The target was a short chain dehydrogenase from Gammaproteobacteria, and the chain used may be only one domain of it. Enzymes of this family are oxidoreductases that use a nicotinamide cofactor.

The target chain read: MSVLITGSTDGIGLATAKQLVGQGVDVALHGRNPDKLDAALADVKGVSKGSTVTAFAADLSDLEQVASLAETVLYWTAAAPRGF

The starting binder, a 71-residue minibinder, read: PSEQDIKDNLDEQRKFKDAFIEAAKGMSAGKRRMLKANVKAHFDAVMVTLKDHPEAQAQIQSFWNEFNAAV

Folding the sequences together gives this model.
Amino acid sequence: MSVLITGSTDGIGLATAKQLVGQGVDVALHGRNPDKLDAALADVKGVSKGSTVTAFAADLSDLEQVASLAETVLYWTAAAPRGF
Amino acid sequence: PSEQDIKDNLDEQRKFKDAFIEAAKGMSAGKRRMLKANVKAHFDAVMVTLKDHPEAQAQIQSFWNEFNAAV
Repeated sequence: MSVLITGSTDGIGLATAKQLVGQGVDVALHGRNPDKLDAALADVKGVSKGSTVTAFAADLSDLEQVASLAETVLYWTAAAPRGF
Repeated sequence: PSEQDIKDNLDEQRKFKDAFIEAAKGMSAGKRRMLKANVKAHFDAVMVTLKDHPEAQAQIQSFWNEFNAAV
């Protein structure tokens, strides 16, 4: 199962993402700030036990970015990458 | 987590819920089912992180109920 966690660059979202990868769940991180997102990605990958961790930057107040994020998540979930 | 961290997270979850309800309007029934499964897993995971915060959990449950009814 692959799960998107929005607002996962710090705080409760980051903690949620770490919990899931610790359980072997594949996780997509999300945040608006690309620098914070890159830092969160490295942090979560550091505690992953073989789960795939990826990241999608999006501004949830922008309807076009939201639509793109939703479609990307569906495609990523169906295609769930393996072996990186 | 501080009360402010929880408030910030709940604001983000509300934005996510509203945004994905809107995104779902253009989706086929099959895509909506896949989206619902992912969104439910998202909220379930947040509920676990908020295990010591029942008022916040109640708000997350409300967001899921709204999403599930709308999509």

The site combined strand residues V3, L4, I5, T6 and H30 with helix residues from two stretches, I12 to L20 and L63 to A78, and the loop residues G7 and L60. Much of it was greasy (I12, L20, V66, L69, V73, L74), but the strand also offered backbone polar groups and the T6 side chain, and E71 supplied a negative charge. Two binder helices covered this surface. On helix 1, F16 met T6, A19 met V66, and F20 sat among L4, V66, L69 and A70. On helix 2, K31 formed a salt bridge with E71, L35 lay against L74, N38 and H42 reached the strand, A45 touched L20, and T49 hydrogen-bonded to T16. The structures and the verdicts on binding were both computed, not measured, and whether any of these designs binds in reality is unknown.

The first variant was E22M, made in the starting design, which served as the first incumbent. E22, on helix 1 of the binder, came only loosely near target L63. Bearing the E22M substitution, the binder was predicted to bind with about the same strength, so the starting design stayed the incumbent. M22 made no lasting contact with the target. The likely reason is that a side chain at this margin had little to lose or gain.

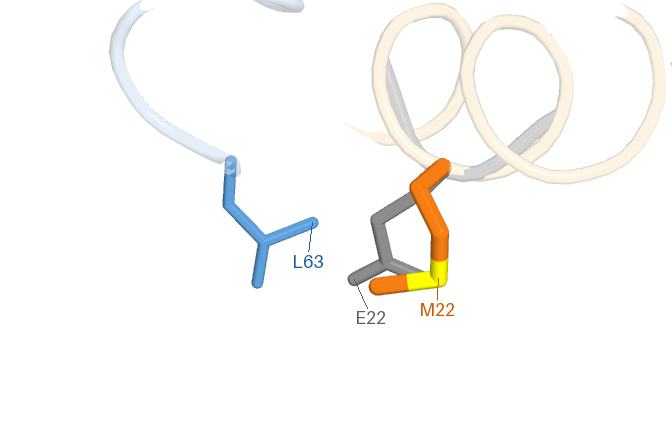
Close-up of E22M, with the old side chain gray, the new one orange and target residue L63 blue. The close-ups each come from a single predicted structure, whose polar contacts are dashed; the text counts only contacts that most of the models share.

The next variant, H42I, changed a helix 2 residue of the binder. H42 lay against target I5 and T6, and its side chain hydrogen-bonded to the backbone of L4. H42I in the binder was predicted to make a far poorer binder than the incumbent, which was kept. I42 touched L4 alone, and the hydrogen bond was gone. Binder Q13 gained hydrogen bonds to T6, while contacts from F20, M27 and N38 were lost. Isoleucine cannot hydrogen-bond through its side chain, which probably left the polar strand poorly served.

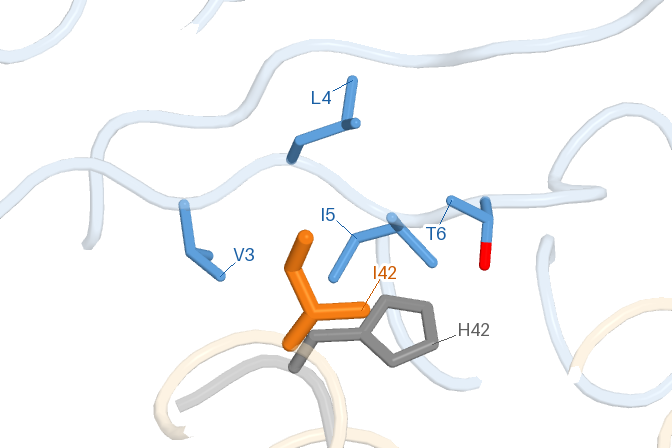
Close-up of H42I beside target residues V3, L4, I5 and T6.

A23F followed, again in the starting design. A23, on helix 1, skimmed target V66, A67 and A70. The swap was predicted to hurt binding, and the incumbent stood. F23 in fact made firmer contact with L63, V66 and A67, while binder M27 lost its contact with A70. The added contacts do not explain the result; the ring's bulk may have been hard to fit between the helices.

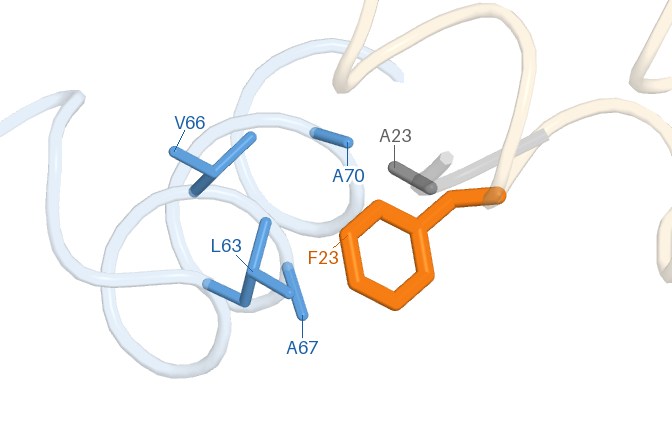
Close-up of A23F with target residues L63, V66, A67 and A70.

K31R exchanged one positively charged residue for another on helix 2. K31 held a salt bridge with target E71 and lay against L74. The swap left the binder about equally good by prediction, and the incumbent did not change. R31 kept both contacts; elsewhere, M34 gained A78 and M27 lost A70. The retained positive charge opposite E71 is the likely reason for the even result.

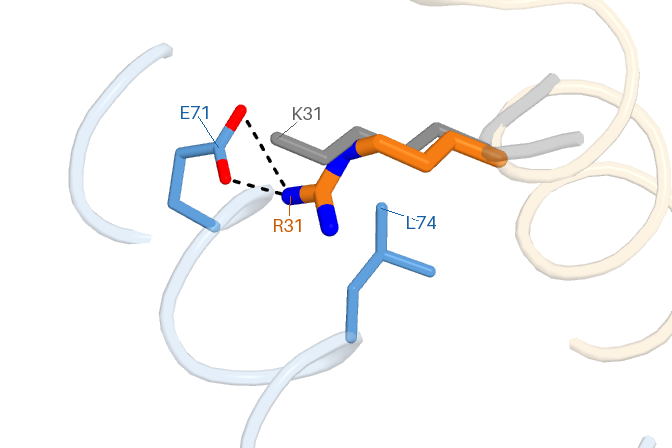
Close-up of K31R with target residues E71 and L74.

E12D shortened an acidic side chain on helix 1. In the incumbent, E12 had only glancing contact with target T6, G7 and L60. The predicted effect of E12D on binding was neutral, and the starting design was retained. D12 made no lasting contact, and the touches of I6 and L50 on I12 also dropped out. With so little resting on E12 in this background, its shortening probably cost little.

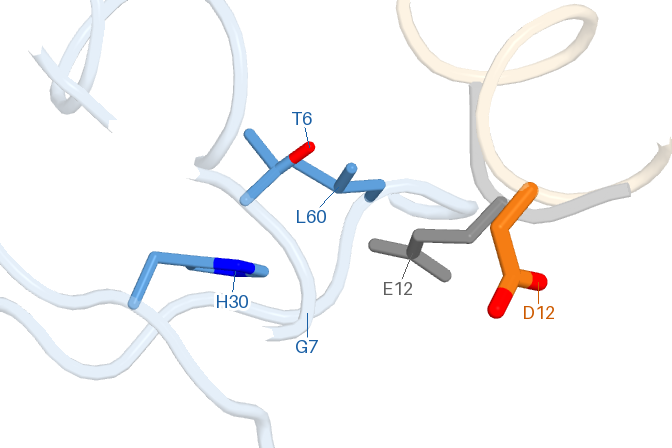
Close-up of E12D near target residues T6, G7, H30 and L60.

K15R altered another helix 1 residue, one with no lasting contact to the target. Bearing the K15R substitution, the binder was predicted to bind with roughly unchanged strength, and the incumbent remained. R15 made no lasting contact either. A swap that kept the charge and lay away from the target would be expected to matter little.

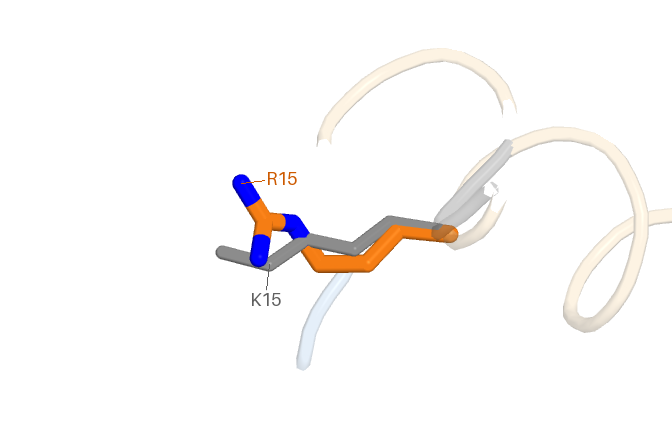
Close-up of K15R, where no target residue lies close enough to be drawn.

A45F placed an aromatic ring on helix 2, where A45 had touched target L20. The variant was predicted to be a poorer binder than the incumbent, which was carried on. F45 spread over M1, V3 and L20, so the swap added contacts without improving the prediction. The space beside L20 was probably too tight for a large ring.

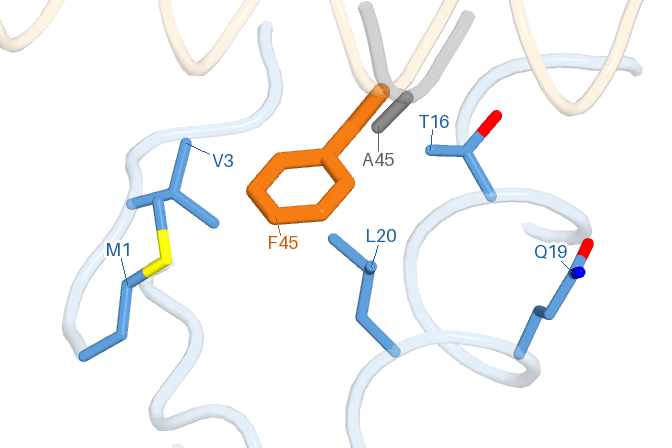
Close-up of A45F with target residues M1, V3, T16, Q19 and L20.

H42Q returned to position 42, where the histidine of the incumbent still lay against target I5 and T6 and hydrogen-bonded to the backbone of L4. This swap was predicted to help binding by a large margin, and the H42Q design became the new incumbent. The Q42 side chain hydrogen-bonded to the backbone of both L4 and T6 and to the T6 side chain, while still touching I5. Binder E12 also gained hydrogen bonds to T6 and to the backbone of G7. Glutamine's uncharged amide, able both to donate and to accept hydrogen bonds, probably suited this polar strand.

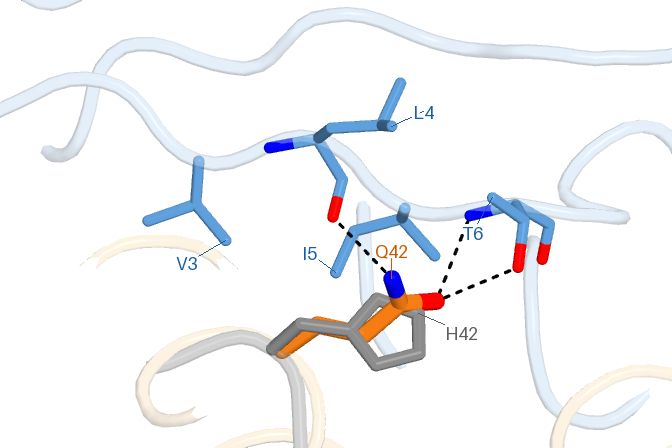
Close-up of H42Q with target residues V3, L4, I5 and T6.

E12D was then made again, now in the H42Q background. Here E12 lay against target T6 and G7 and hydrogen-bonded to T6 and to the backbone of G7. The swap was predicted to leave a far weaker binder, and the H42Q design stayed in place. D12 made no lasting contact, Q42 lost its hydrogen bond to the backbone of L4, and M27 lost A70. Aspartate carries the same charge on a shorter side chain, so reach was probably what was missing.

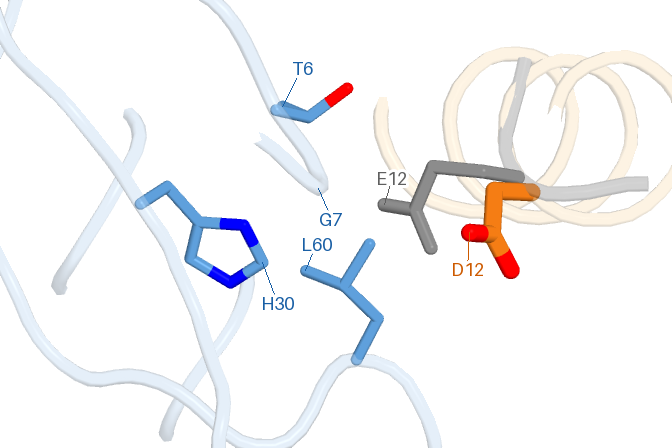
Close-up of E12D in the H42Q background, with target residues T6, G7, H30 and L60.

I6V trimmed a greasy side chain on helix 1 that made slight contact with target I12. The effect of I6V on predicted binding was close to neutral, and the incumbent was kept. V6 made the same slight contact. The two side chains are alike in character and differ little in size, which probably accounts for the result.

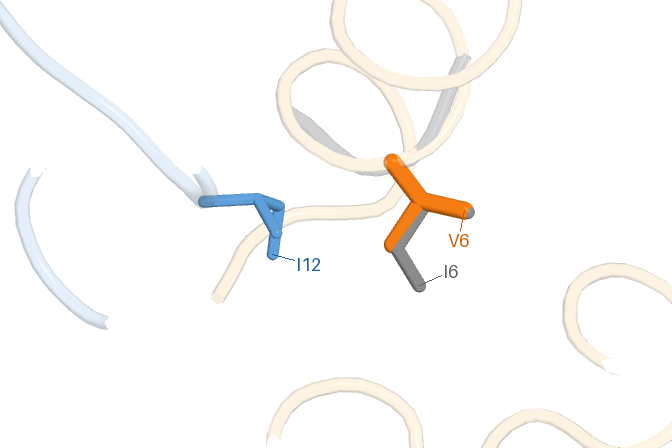
Close-up of I6V beside target residue I12.

K15R was also repeated in the H42Q background, where K15 came faintly near target L60. Bearing this substitution, the binder was again predicted to bind about as strongly as the incumbent, which did not change. R15 had the same faint contact. Charge was preserved and little of the interface was involved, in keeping with the earlier K15R result.

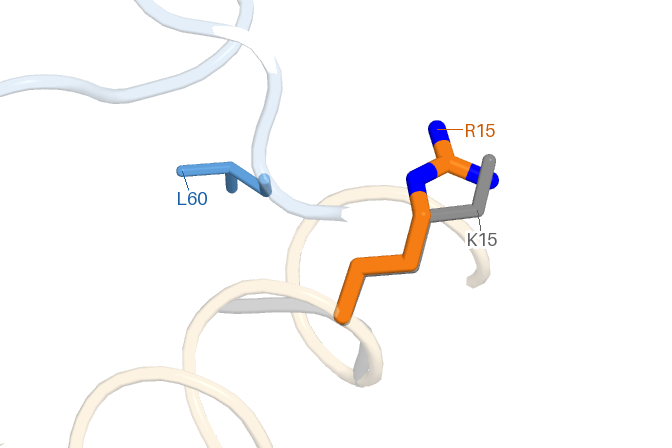
Close-up of K15R in the H42Q background, with target residue L60.

N9F put an aromatic ring on helix 1 in place of N9, which touched target I12. The variant was predicted to be a poorer binder than the incumbent, and the H42Q design was retained. F9 reached both I12 and G13, but E12 lost its contacts with T6 and G7, while Q13 picked up hydrogen bonds to T6. The larger ring may have disturbed the neighboring polar contacts.

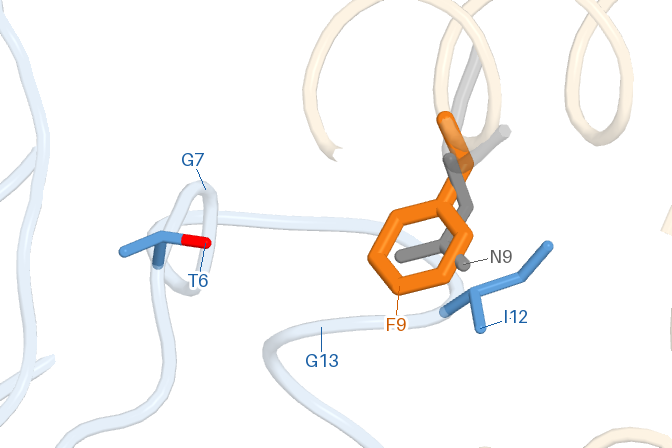
Close-up of N9F with target residues T6, G7, I12 and G13.

F20E replaced a helix 1 phenylalanine that lay among target L4, V66, L69 and A70. The swap was predicted to hurt binding severely, and the incumbent stood. E20 kept only weak contact with V66 and A70; E12 lost its hydrogen bonds, M27 lost A70, and Q13 gained one hydrogen bond to T6. A negative charge is a poor match for so greasy a patch, the likely cause of the drop.

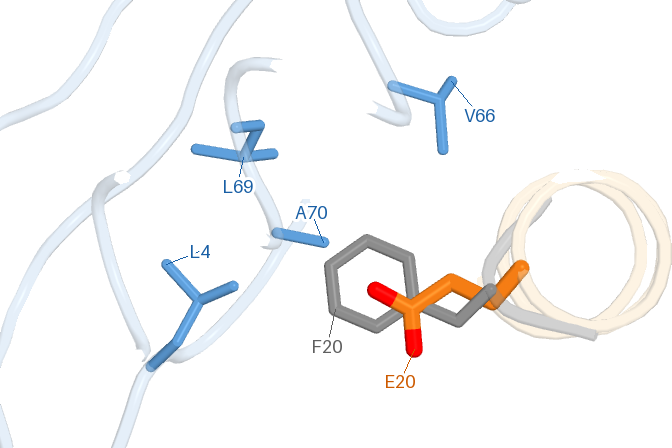
Close-up of F20E with target residues L4, V66, L69 and A70.

A45V tried a modestly larger side chain at the helix 2 position facing target L20. It was predicted to leave a weaker binder, and the H42Q design remained the incumbent. V45 still touched L20. D5, N38 and Q42 gained contacts with I12, V73 and T6 respectively, whereas E12 lost its hydrogen bond to T6, F20 lost L4, and N38 lost the backbone of S2. Even valine's small extra bulk may have been unwelcome here.

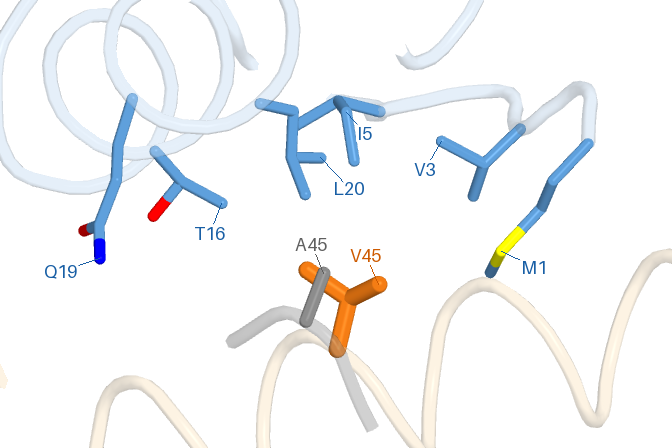
Close-up of A45V with target residues M1, V3, I5, T16, Q19 and L20.

Q42A cut back the glutamine that touched I5 and hydrogen-bonded to T6 and to the backbone of L4 and T6. The effect of Q42A on predicted binding was strongly detrimental, and the incumbent was kept. A42 only grazed V3, L4 and I5. E12 lost its hydrogen bonds and M27 lost A70, while Q13 gained hydrogen bonds to T6. Alanine has no polar side-chain group to replace those of glutamine, a likely reason for the loss.

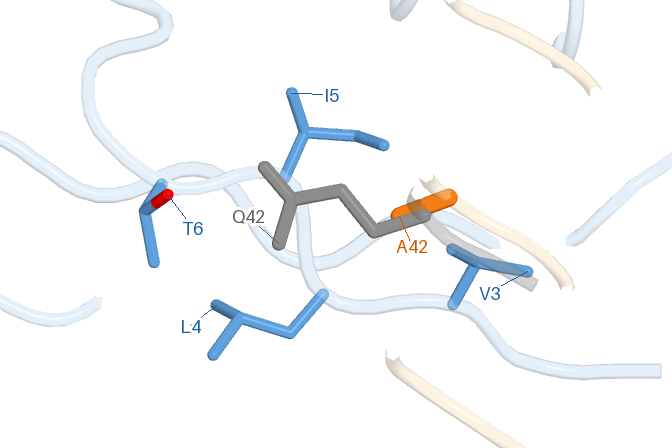
Close-up of Q42A with target residues V3, L4, I5 and T6.

N38V exchanged a polar helix 2 residue for a greasy one. The N38 side chain had hydrogen-bonded to the backbone of target S2 and L4. Bearing the N38V substitution, the binder was predicted to bind the target more strongly, and it became the incumbent. V38 touched V73 instead. D5 gained I12 and Q42 gained contact with T6, although Q42 lost its hydrogen bond to the backbone of L4 and L50 lost I12. Burying a nonpolar side chain against V73 probably outweighed the lost hydrogen bonds.

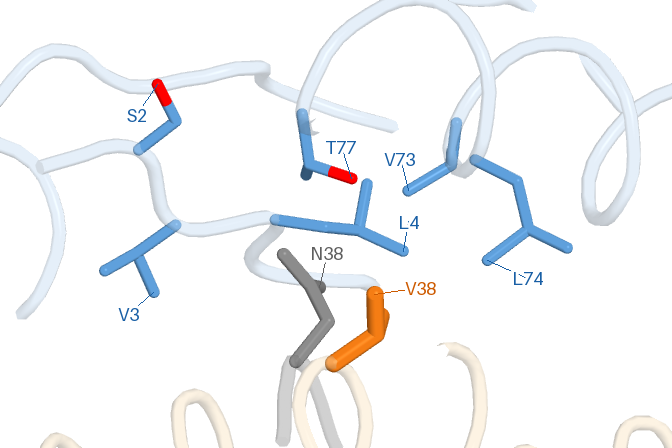
Close-up of N38V with target residues S2, V3, L4, V73, L74 and T77.

The best design overall was therefore the starting binder carrying H42Q and N38V, predicted to bind far more strongly than the start.

The final sequence read: PSEQDIKDNLDEQRKFKDAFIEAAKGMSAGKRRMLKAVVKAQFDAVMVTLKDHPEAQAQIQSFWNEFNAAV

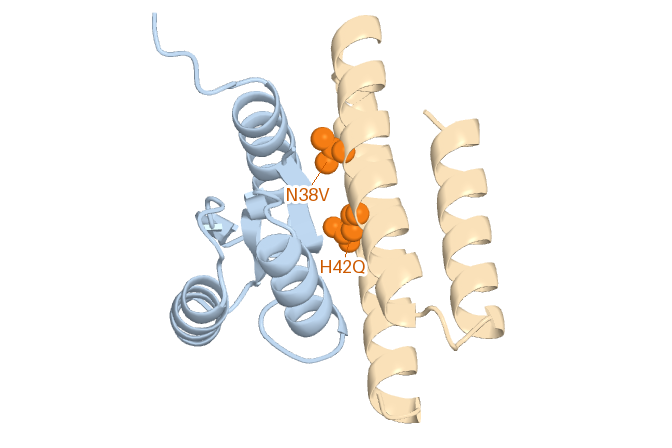
The whole final complex, with the target pale blue, the binder pale orange and the side chains that differ from the start shown as orange spheres.

Taken together, the predictions favor a binder that matches this target's mixture of polar strand and greasy helix. Position 42, facing I5 and T6, wants a side chain that can hydrogen-bond: glutamine did best, histidine was a distant second, and isoleucine and alanine fared badly. Position 12 favors glutamate once Q42 is present, when it reaches T6 and G7; without Q42, aspartate did as well. Hydrogen bonds from Q13 to T6 were no substitute, since they appeared only in variants that lost ground.

Position 20 favors a large greasy residue such as phenylalanine against L4, L69 and A70, and a negative charge there should be avoided. Position 38 favors valine beside V73 over asparagine, even at the cost of hydrogen bonds. Position 31 needs a positive charge opposite E71, as far as lysine and arginine show; nothing uncharged was tried.

Size matters as much as character. Position 45, against L20, favors alanine over valine or phenylalanine, and phenylalanine was also disfavored at positions 9 and 23, so extra contacts alone are no guide to a better design. Positions 6, 15 and 22 tolerated the few swaps tried and offer little leverage on this evidence.